The target is 5-formyltetrahydrofolate cyclo-ligase, an enzyme of folate metabolism, from Gammaproteobacteria. Its site combines a hydrophobic stretch of helix with a loop containing tryptophan and proline, and the binder is a 121-residue nanobody.

Target sequence: MPALRRSLRAGRRQIGRSARRLAAAAVARKLSTLPAFQRASRVAGYWPADGEIDPLPALARAFVAGKACYLPVLCPQRDGHLHFAPWWPGAPLRRNRFGIAEPLVPRREWLAPRMLDLVLLPLVGFDMAGNRLGMGGGYYDRSFAFLRPGCWHRPRLVGVAFDRQRVEGLPRRAWDVPLDAVITERHRHLFGLL

Starting binder: QVQLVESGGGMVQPGGSLRLSCAASGFTFSDYYMSWVRRAPGKGPEWVSVISKDGSSTSYADSVEGRFTISRDNAKNTLYLQMNSLKPEDTALYYCARISILPGGPAAFYWGQGTQVTVSS

This is the structural model for those sequences.
Amino acid sequence: MPALRRSLRAGRRQIGRSARRLAAAAVARKLSTLPAFQRASRVAGYWPADGEIDPLPALARAFVAGKACYLPVLCPQRDGHLHFAPWWPGAPLRRNRFGIAEPLVPRREWLAPRMLDLVLLPLVGFDMAGNRLGMGGGYYDRSFAFLRPGCWHRPRLVGVAFDRQRVEGLPRRAWDVPLDAVITERHRHLFGLL
Amino acid sequence: QVQLVESGGGMVQPGGSLRLSCAASGFTFSDYYMSWVRRAPGKGPEWVSVISKDGSSTSYADSVEGRFTISRDNAKNTLYLQMNSLKPEDTALYYCARISILPGGPAAFYWGQGTQVTVSS
């Protein structure tokens, strides 16, 4: 997996600024037509890093449409886990220990993962079985582990990616939390009921 | 009652300028982040700009950065948007919006009535 991860990350970084903006806009349009996204009241995105496709235009559209929007924050009580802080366009931010922007909002306003309706999450690669290749930190798998038994319907996990990040045959491990969908600039790839 | 009343819209030629104002009442204006949002014909709402409570921090959508300037006068309870180098794609209904964080989670905002800006030759 390290060689595949390096190759996909390098390819992602090479996408030009104009193509990135068009892709972010296309993803925003496709999300607006997804029934699970339309129904969601509490939506989390992420702050893009390392050439990741930018979900913030979609999140900004969600905010002005009246949805509650969130970005991940490192949970101080449980290392390796995420909580989610309220976000709006232009919200004050602070970089965490990994250099990733977090909303500068009091901890009492943060949500646990189970309180969200839909989560937009980053990935390095994905396949058509709903498997994803991430950066290897395991934060999303640990934070959404409660979804693994299949008893819960929320939140829905929606990957956001460039279509070129699609691969074949990613491994699925016992602790992996599968995606419900991946939205790219070209397609809505659905893996379950949405 | 919370009120946000926008003014200063109108018709302008490409390359022109307009200054929008938003008169706020019914709340402590200086306690809130304020924003401009626009809705172009046939499109959904688009965030334009946001300003911090004391005016010290501003942010802009990529489409307007370098051309628009958000400002506020907390003594007069007024929000402004100076729009320069206007383009036809800036044609929209512009709304003033108040942003607050509600207990238990979501950021929320209250919309004004809107003022129309039309950029055409």
């Amino acid at each position: 997996m390290p060689a595949l991860r390096r190759s996909l990350r390098a390819g992602r970084r090479q996408i030009g600024r104009s193509a990135r903006r068009l892709a972010a806009a296309a993803v925003a349009r496709k999300l607006s037509t997804l029934p699970a996204f339309q129904r969601a009241s509490r939506v989390a995105g992420y702050w893009p890093a390392d050439g990741e496709i930018d979900p913030l235009p979609a999140l900004a559209r969600a905010f002005v449409a009246g949805k509650a929007c969130y970005l991940p924050v490192l949970c101080p009580q449980r290392d390796g886990h995420l909580h989610f802080a309220p976000w709006w366009p232009g919200a004050p931010l602070r970089r965490n220990r990994f250099g990733i922007a977090e909303p500068l909002v009091p901890r009492r306003e943060w949500l646990a993962p189970r309180m969200l309706d839909l989560v937009l999450l980053p990935l390095v690669g994905f396949d058509m079985a709903g498997n994803r290749l991430g950066m290897g930190g395991g934060y999303y798998d640990r934070s959404f582990a409660f979804l693994r038994p299949g008893c819960w319907h929320r939140p829905r996990l929606v990957g956001v990616a460039f279509d070129r990040q699609r691969v074949e045959g990613l491994p699925r491990r016992a602790w992996d939390v599968p995606l419900d969908a991946v939205i790219t600039e070209r397609h809505r790839h659905l893996f379950g009921l949405l | 009652q919370v009120q946000l009343v926008e003014s200063g819209g109108g018709m302008v030629q490409p390359g022109g300028s307009l200054r929008l104002s938003c008169a706020a009442s019914g709340f402590t204006f200086s306690d809130y982040y304020m924003s401009w949002v626009r809705r172009a014909p046939g499109k959904g709402p688009e965030w334009v700009s946001v300003i911090s409570k004391d005016g010290s921090s501003t942010s802009y959508a990529d489409s307007v950065e370098g051309r628009f300037t958000i400002s506020r006068d907390n003594a007069k309870n007024t929000l402004y948007l100076q729009m320069n180098s206007l383009k036809p794609e800036d044609t929209a209904l512009y709304y003033c919006a108040r942003i607050s964080i509600l207990p238990g989670g979501p950021a929320a905002f209250y919309w004004g009535q809107g003022t129309q800006v039309t950029v055409s030759s």

Residues are numbered sequentially along each chain, not by an antibody scheme. Every structure, and every verdict that binding rises, falls or holds, is computed rather than measured. Each candidate edits the template, meaning the best design so far.

## Candidate 1: Y33R

Problem. Binder Y33, in CDR1, rests against target W88 and P92. Could Y33R boost binding?

Solution. No, predicted binding falls. No reliable pose emerges, but flexible, charged arginine is probably a poor substitute for an aromatic face against these two rings.

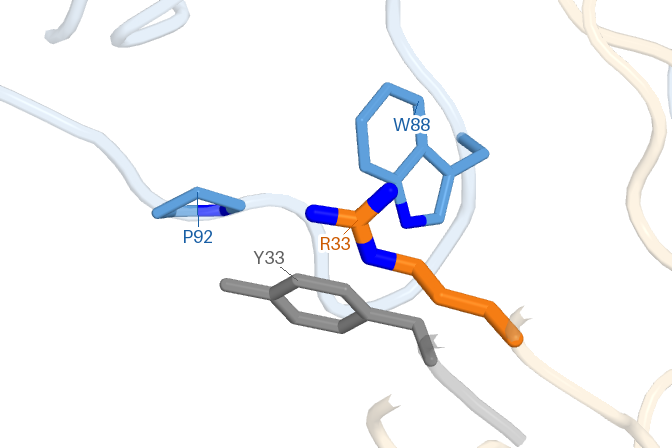
Y33R beside target W88 and P92, with the old side chain gray, the new one orange and target residues blue. Each close-up shows one of several predicted models, with close polar atoms joined by dashes; a bond that most other predictions lack is treated as absent in the text.

## Candidate 2: Y33D

Problem. What does Y33D, replacing the same neighbor of target W88 and P92, do to affinity?

Solution. It lowers predicted affinity sharply. The pose is uncertain, but with both charges disfavored, the tyrosine ring likely matters, and short aspartate replaces even less of its surface.

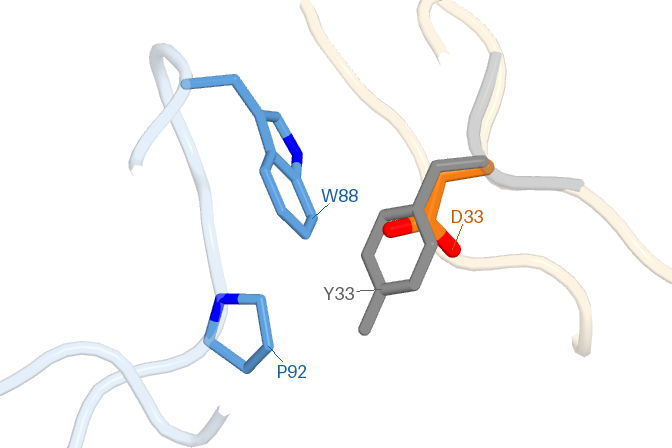
Y33D overlaid on the template's pose, near target W88 and P92.

## Candidate 3: I99Q

Problem. Binder I99, in CDR3, also touches target W88. Does the I99Q variant bind less or more tightly than the template?

Solution. Much less tightly, by prediction. The binder cannot be placed reliably; a polar amide presumably suits the tryptophan less well than isoleucine's hydrocarbon.

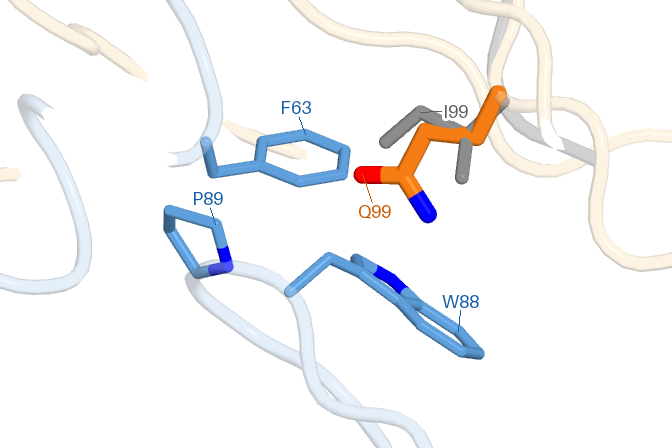
I99Q overlaid on the template's pose, near target F63, W88 and P89.

## Candidate 4: V50Q

Problem. Binder V50, in CDR2, lies against target P89 and G90. How does V50Q affect affinity?

Solution. Predicted affinity is about unchanged, and the template stays. Q50 touches target G90 and hydrogen-bonds to its backbone and to W88, while binder Y33 loses contact with W88. Gains and losses may cancel.

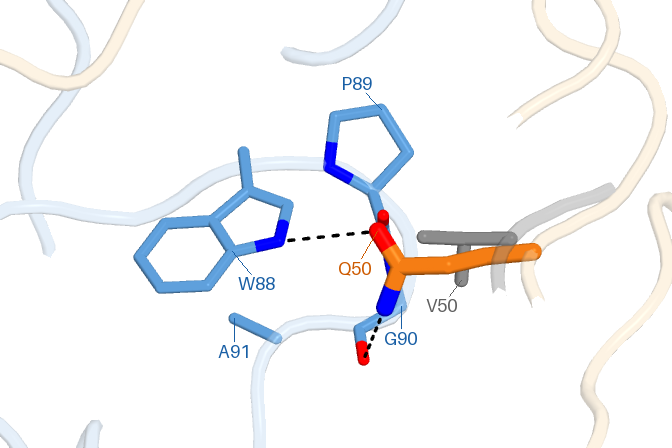
V50Q with target W88, P89, G90 and A91.

## Candidate 5: V50T+G105L

Problem. Binder V50 meets target P89 and G90, while the backbone of G105, in CDR3, hydrogen-bonds to target E109. Would you expect V50T+G105L to destabilise the complex?

Solution. No, the complex is predicted to be stabilised, and both edits enter the template. T50 touches target G90 and hydrogen-bonds to the P89 backbone, whereas L105 only grazes E109. Threonine adds a hydroxyl within valine's shape, though this candidate alone cannot apportion credit.

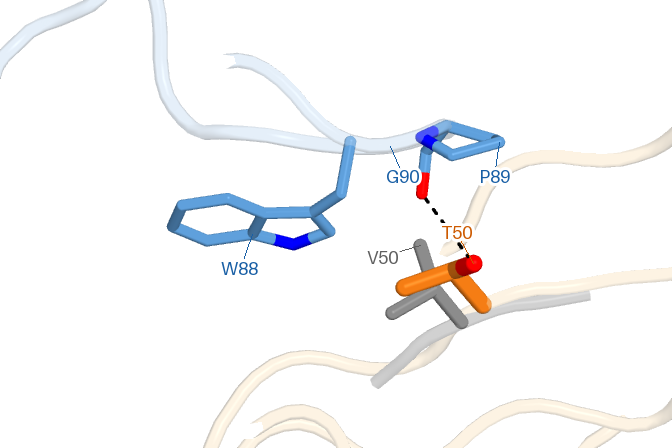
V50T with target W88, P89 and G90.

## Candidate 6: T50V

Problem. Binder T50 now hydrogen-bonds to the target's P89 backbone and touches G90. Could T50V, with L105 retained, boost binding?

Solution. No, modelled binding drops steeply, leaving no dependable pose. This isolates threonine's contribution, which probably comes from its hydroxyl.

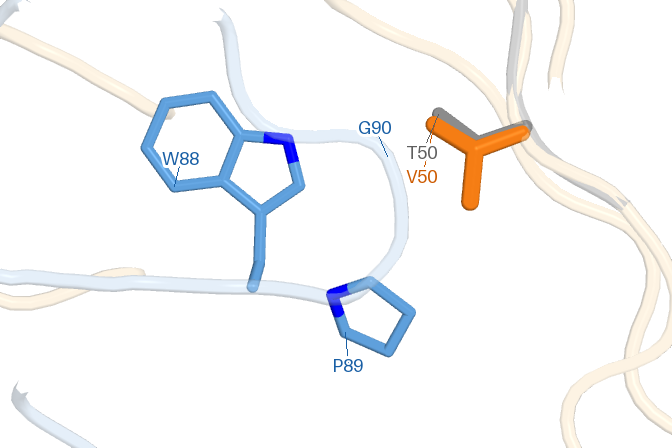
T50V overlaid on the template's pose, near target W88, P89 and G90.

## Candidate 7: T50K

Problem. What happens to affinity when T50K replaces that same partner of target P89 and G90?

Solution. Expected affinity falls greatly, and the pose is unresolved. Glutamine was tolerated here, so lysine's charge and still longer reach may be the difficulty.

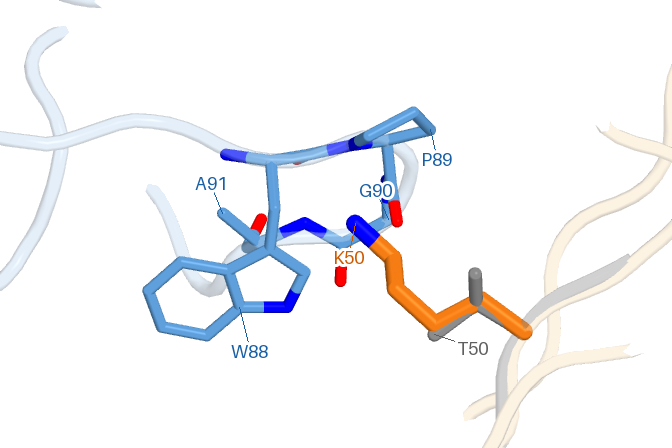
T50K overlaid on the template's pose, near target W88, P89, G90 and A91.

## Candidate 8: I99R

Problem. Binder I99 still leans on target W88. Does the I99R variant bind less or more tightly?

Solution. It is predicted to bind far less tightly. There is no trustworthy pose, but burying a charge in this hydrophobic spot is likely costly.

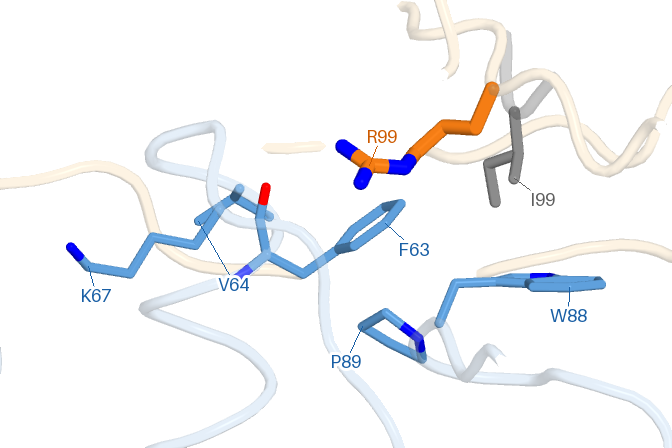
I99R overlaid on the template's pose, near target F63, V64, K67, W88 and P89.

## Candidate 9: I99Y

Problem. I99Y gives the binder an aromatic ring in place of the isoleucine against target W88. What does it do to affinity?

Solution. It lowers predicted affinity. The binder shifts, with Y99 meeting target F63 and A68 and hydrogen-bonding to the backbones of C69 and W87. Binder W47 and T50 gain contacts, but T50 loses its hydrogen bond, Y33 leaves target P92, and V37 leaves target V64. The ring seems too bulky for the original fit.

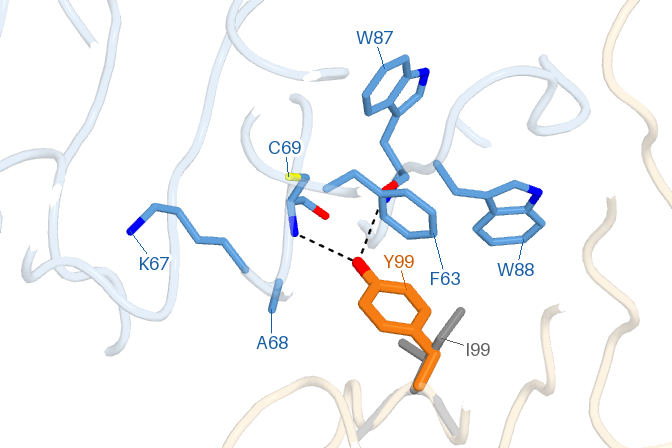
I99Y with the old binder overlaid on the new pose, near target F63, A68, C69, W87 and W88.

## Candidate 10: I99G

Problem. Would you expect I99G, which removes this binder side chain from beside target W88, to destabilise the complex?

Solution. Yes, the computed destabilisation is large, and no pose is convincing. Glycine probably leaves a cavity and loosens CDR3.

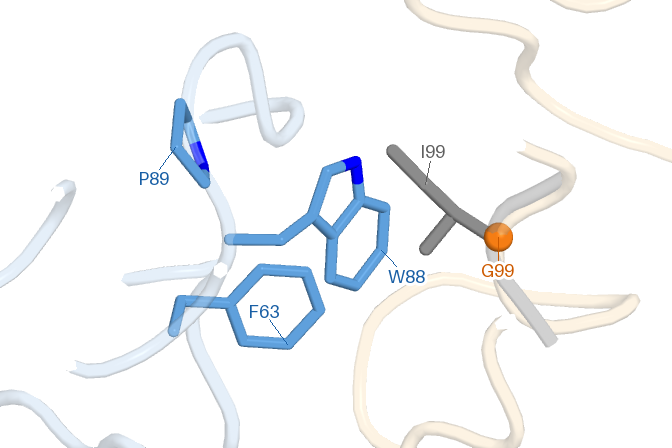
I99G overlaid on the template's pose, near target F63, W88 and P89.

## Candidate 11: F109L

Problem. Binder F109, in CDR3, sits against F63 and V64 on the target helix. Could F109L boost binding?

Solution. Yes, predicted binding rises greatly, and the edit joins the template. L109 keeps both contacts, and the binder's framework W47 now reaches target V64. The smaller leucine may let the surfaces settle together more closely.

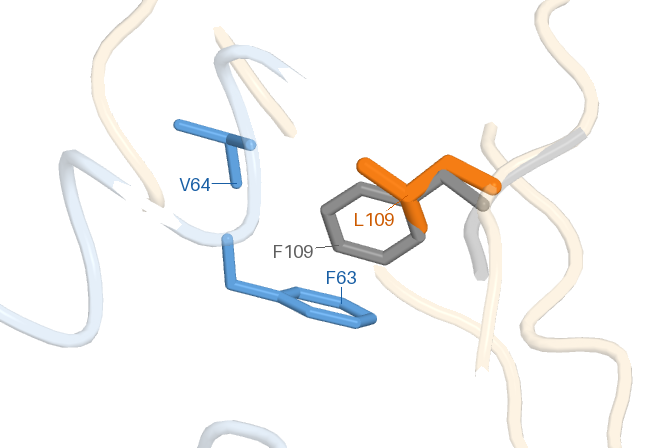
F109L with target F63 and V64.

## Candidate 12: P103Y

Problem. Binder P103, in CDR3, only brushes target E109. What does P103Y do to affinity?

Solution. It lowers modelled affinity. Y103 contacts target R108 and E109, and its backbone hydrogen-bonds to E109. The backbone of binder G104 bonds to target R42, while W47 loses target V64. These contacts do not readily explain the decline; proline's rigidity may help shape the loop.

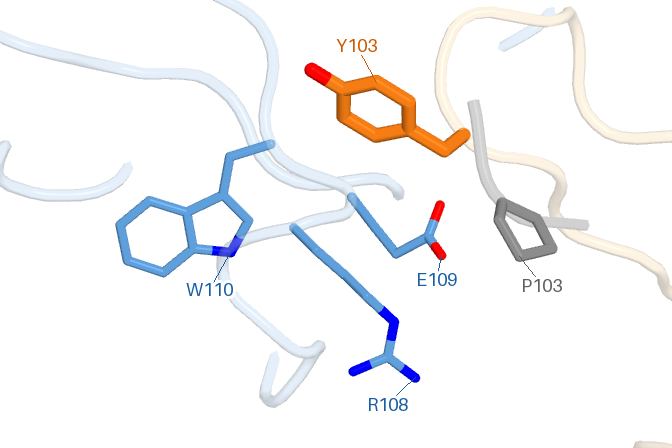
P103Y with the old binder overlaid on the new pose, near target R108, E109 and W110.

## Candidate 13: T50V

Problem. With L109 in the template, binder T50 touches target P89 and G90 and hydrogen-bonds to the P89 backbone. Does the T50V variant now bind less or more tightly?

Solution. Less tightly, according to the prediction. V50 retains only the contact with P89, again suggesting that the hydroxyl is useful.

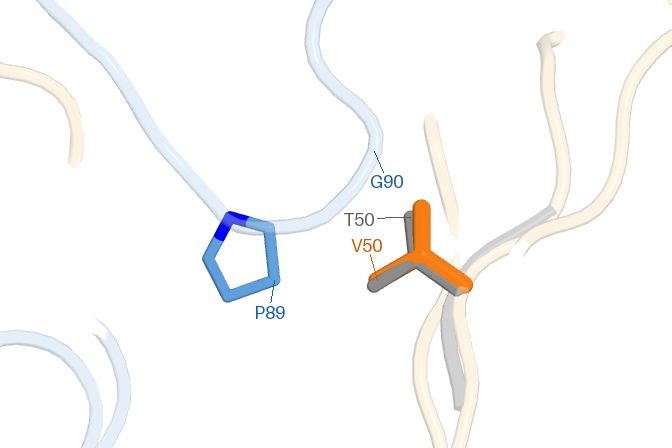
T50V with target P89 and G90.

## Candidate 14: L105G

Problem. Binder L105, in CDR3, makes only glancing contact with target E109. How does L105G affect affinity?

Solution. It raises predicted affinity, and the template takes the edit. G105 regains its backbone hydrogen bond to E109, and binder I101 gains contact with target V105 and E109. Glycine's backbone freedom likely suits this turn, suggesting that leucine was merely carried along with V50T.

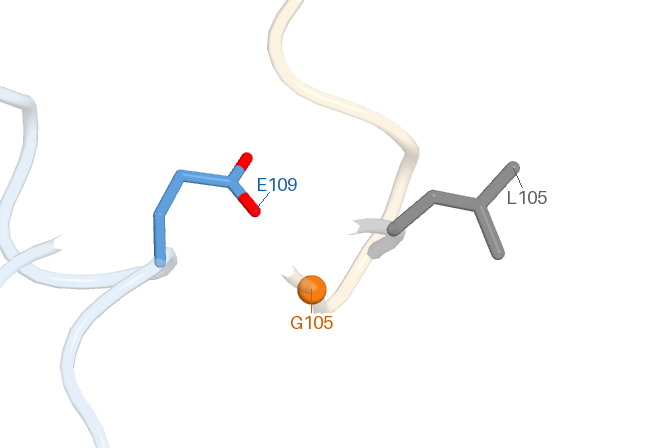
L105G with target E109.

## Candidate 15: L109Y

Problem. Binder L109 nestles against target F63 and V64. Would you expect L109Y to destabilise the complex?

Solution. Yes, predicted stability falls, so leucine stays. Y109 keeps both contacts, but binder T50 and D62 lose packing against target P89 and R21, respectively, and G105 loses its hydrogen bond to target E109. As with phenylalanine, the ring may be too large for the binder to seat well.

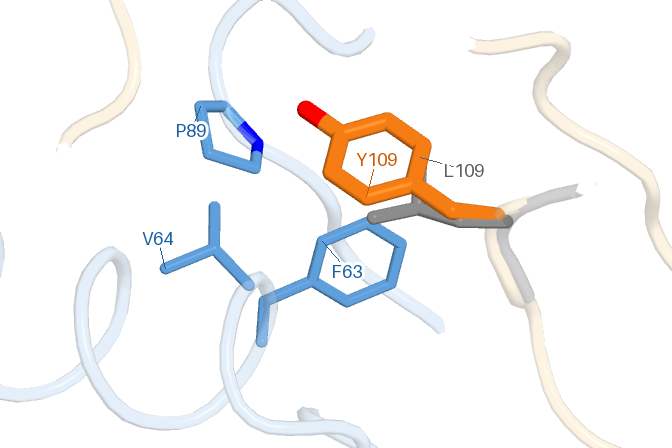
L109Y with target F63, V64 and P89.

## What the target wants

The best design overall is candidate 14, which differs from the start by V50T+F109L and is predicted to bind far better, with a confidently modelled interface.

Final binder: QVQLVESGGGMVQPGGSLRLSCAASGFTFSDYYMSWVRRAPGKGPEWVSTISKDGSSTSYADSVEGRFTISRDNAKNTLYLQMNSLKPEDTALYYCARISILPGGPAALYWGQGTQVTVSS

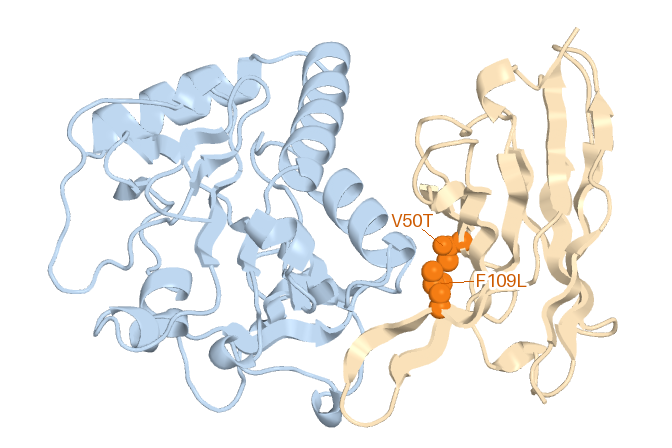
The final complex, with the target pale blue, the binder pale orange and side chains that differ from the start as orange spheres.

The predictions favor hydrophobic cover for target W88, supplied by the binder's aromatic Y33 and aliphatic I99, alongside I101 and A107. Against target F63 and V64, they prefer leucine at binder position 109. Beside the target's P89 backbone they favor a small hydrogen-bonding side chain, threonine, at 50, and near target E109 they favor glycine at 105. The binder's framework adds contacts that no edit tests: V37, P45 and W47 meet the target helix, and D62 forms a salt bridge with target R21.

In the binder, the predictions disfavor charge at 33, lysine or valine at 50, aromatic rings at 99 and 109, and glutamine, arginine or glycine at 99. They also prefer proline to tyrosine at 103, a reminder that added contacts need not make a better fit.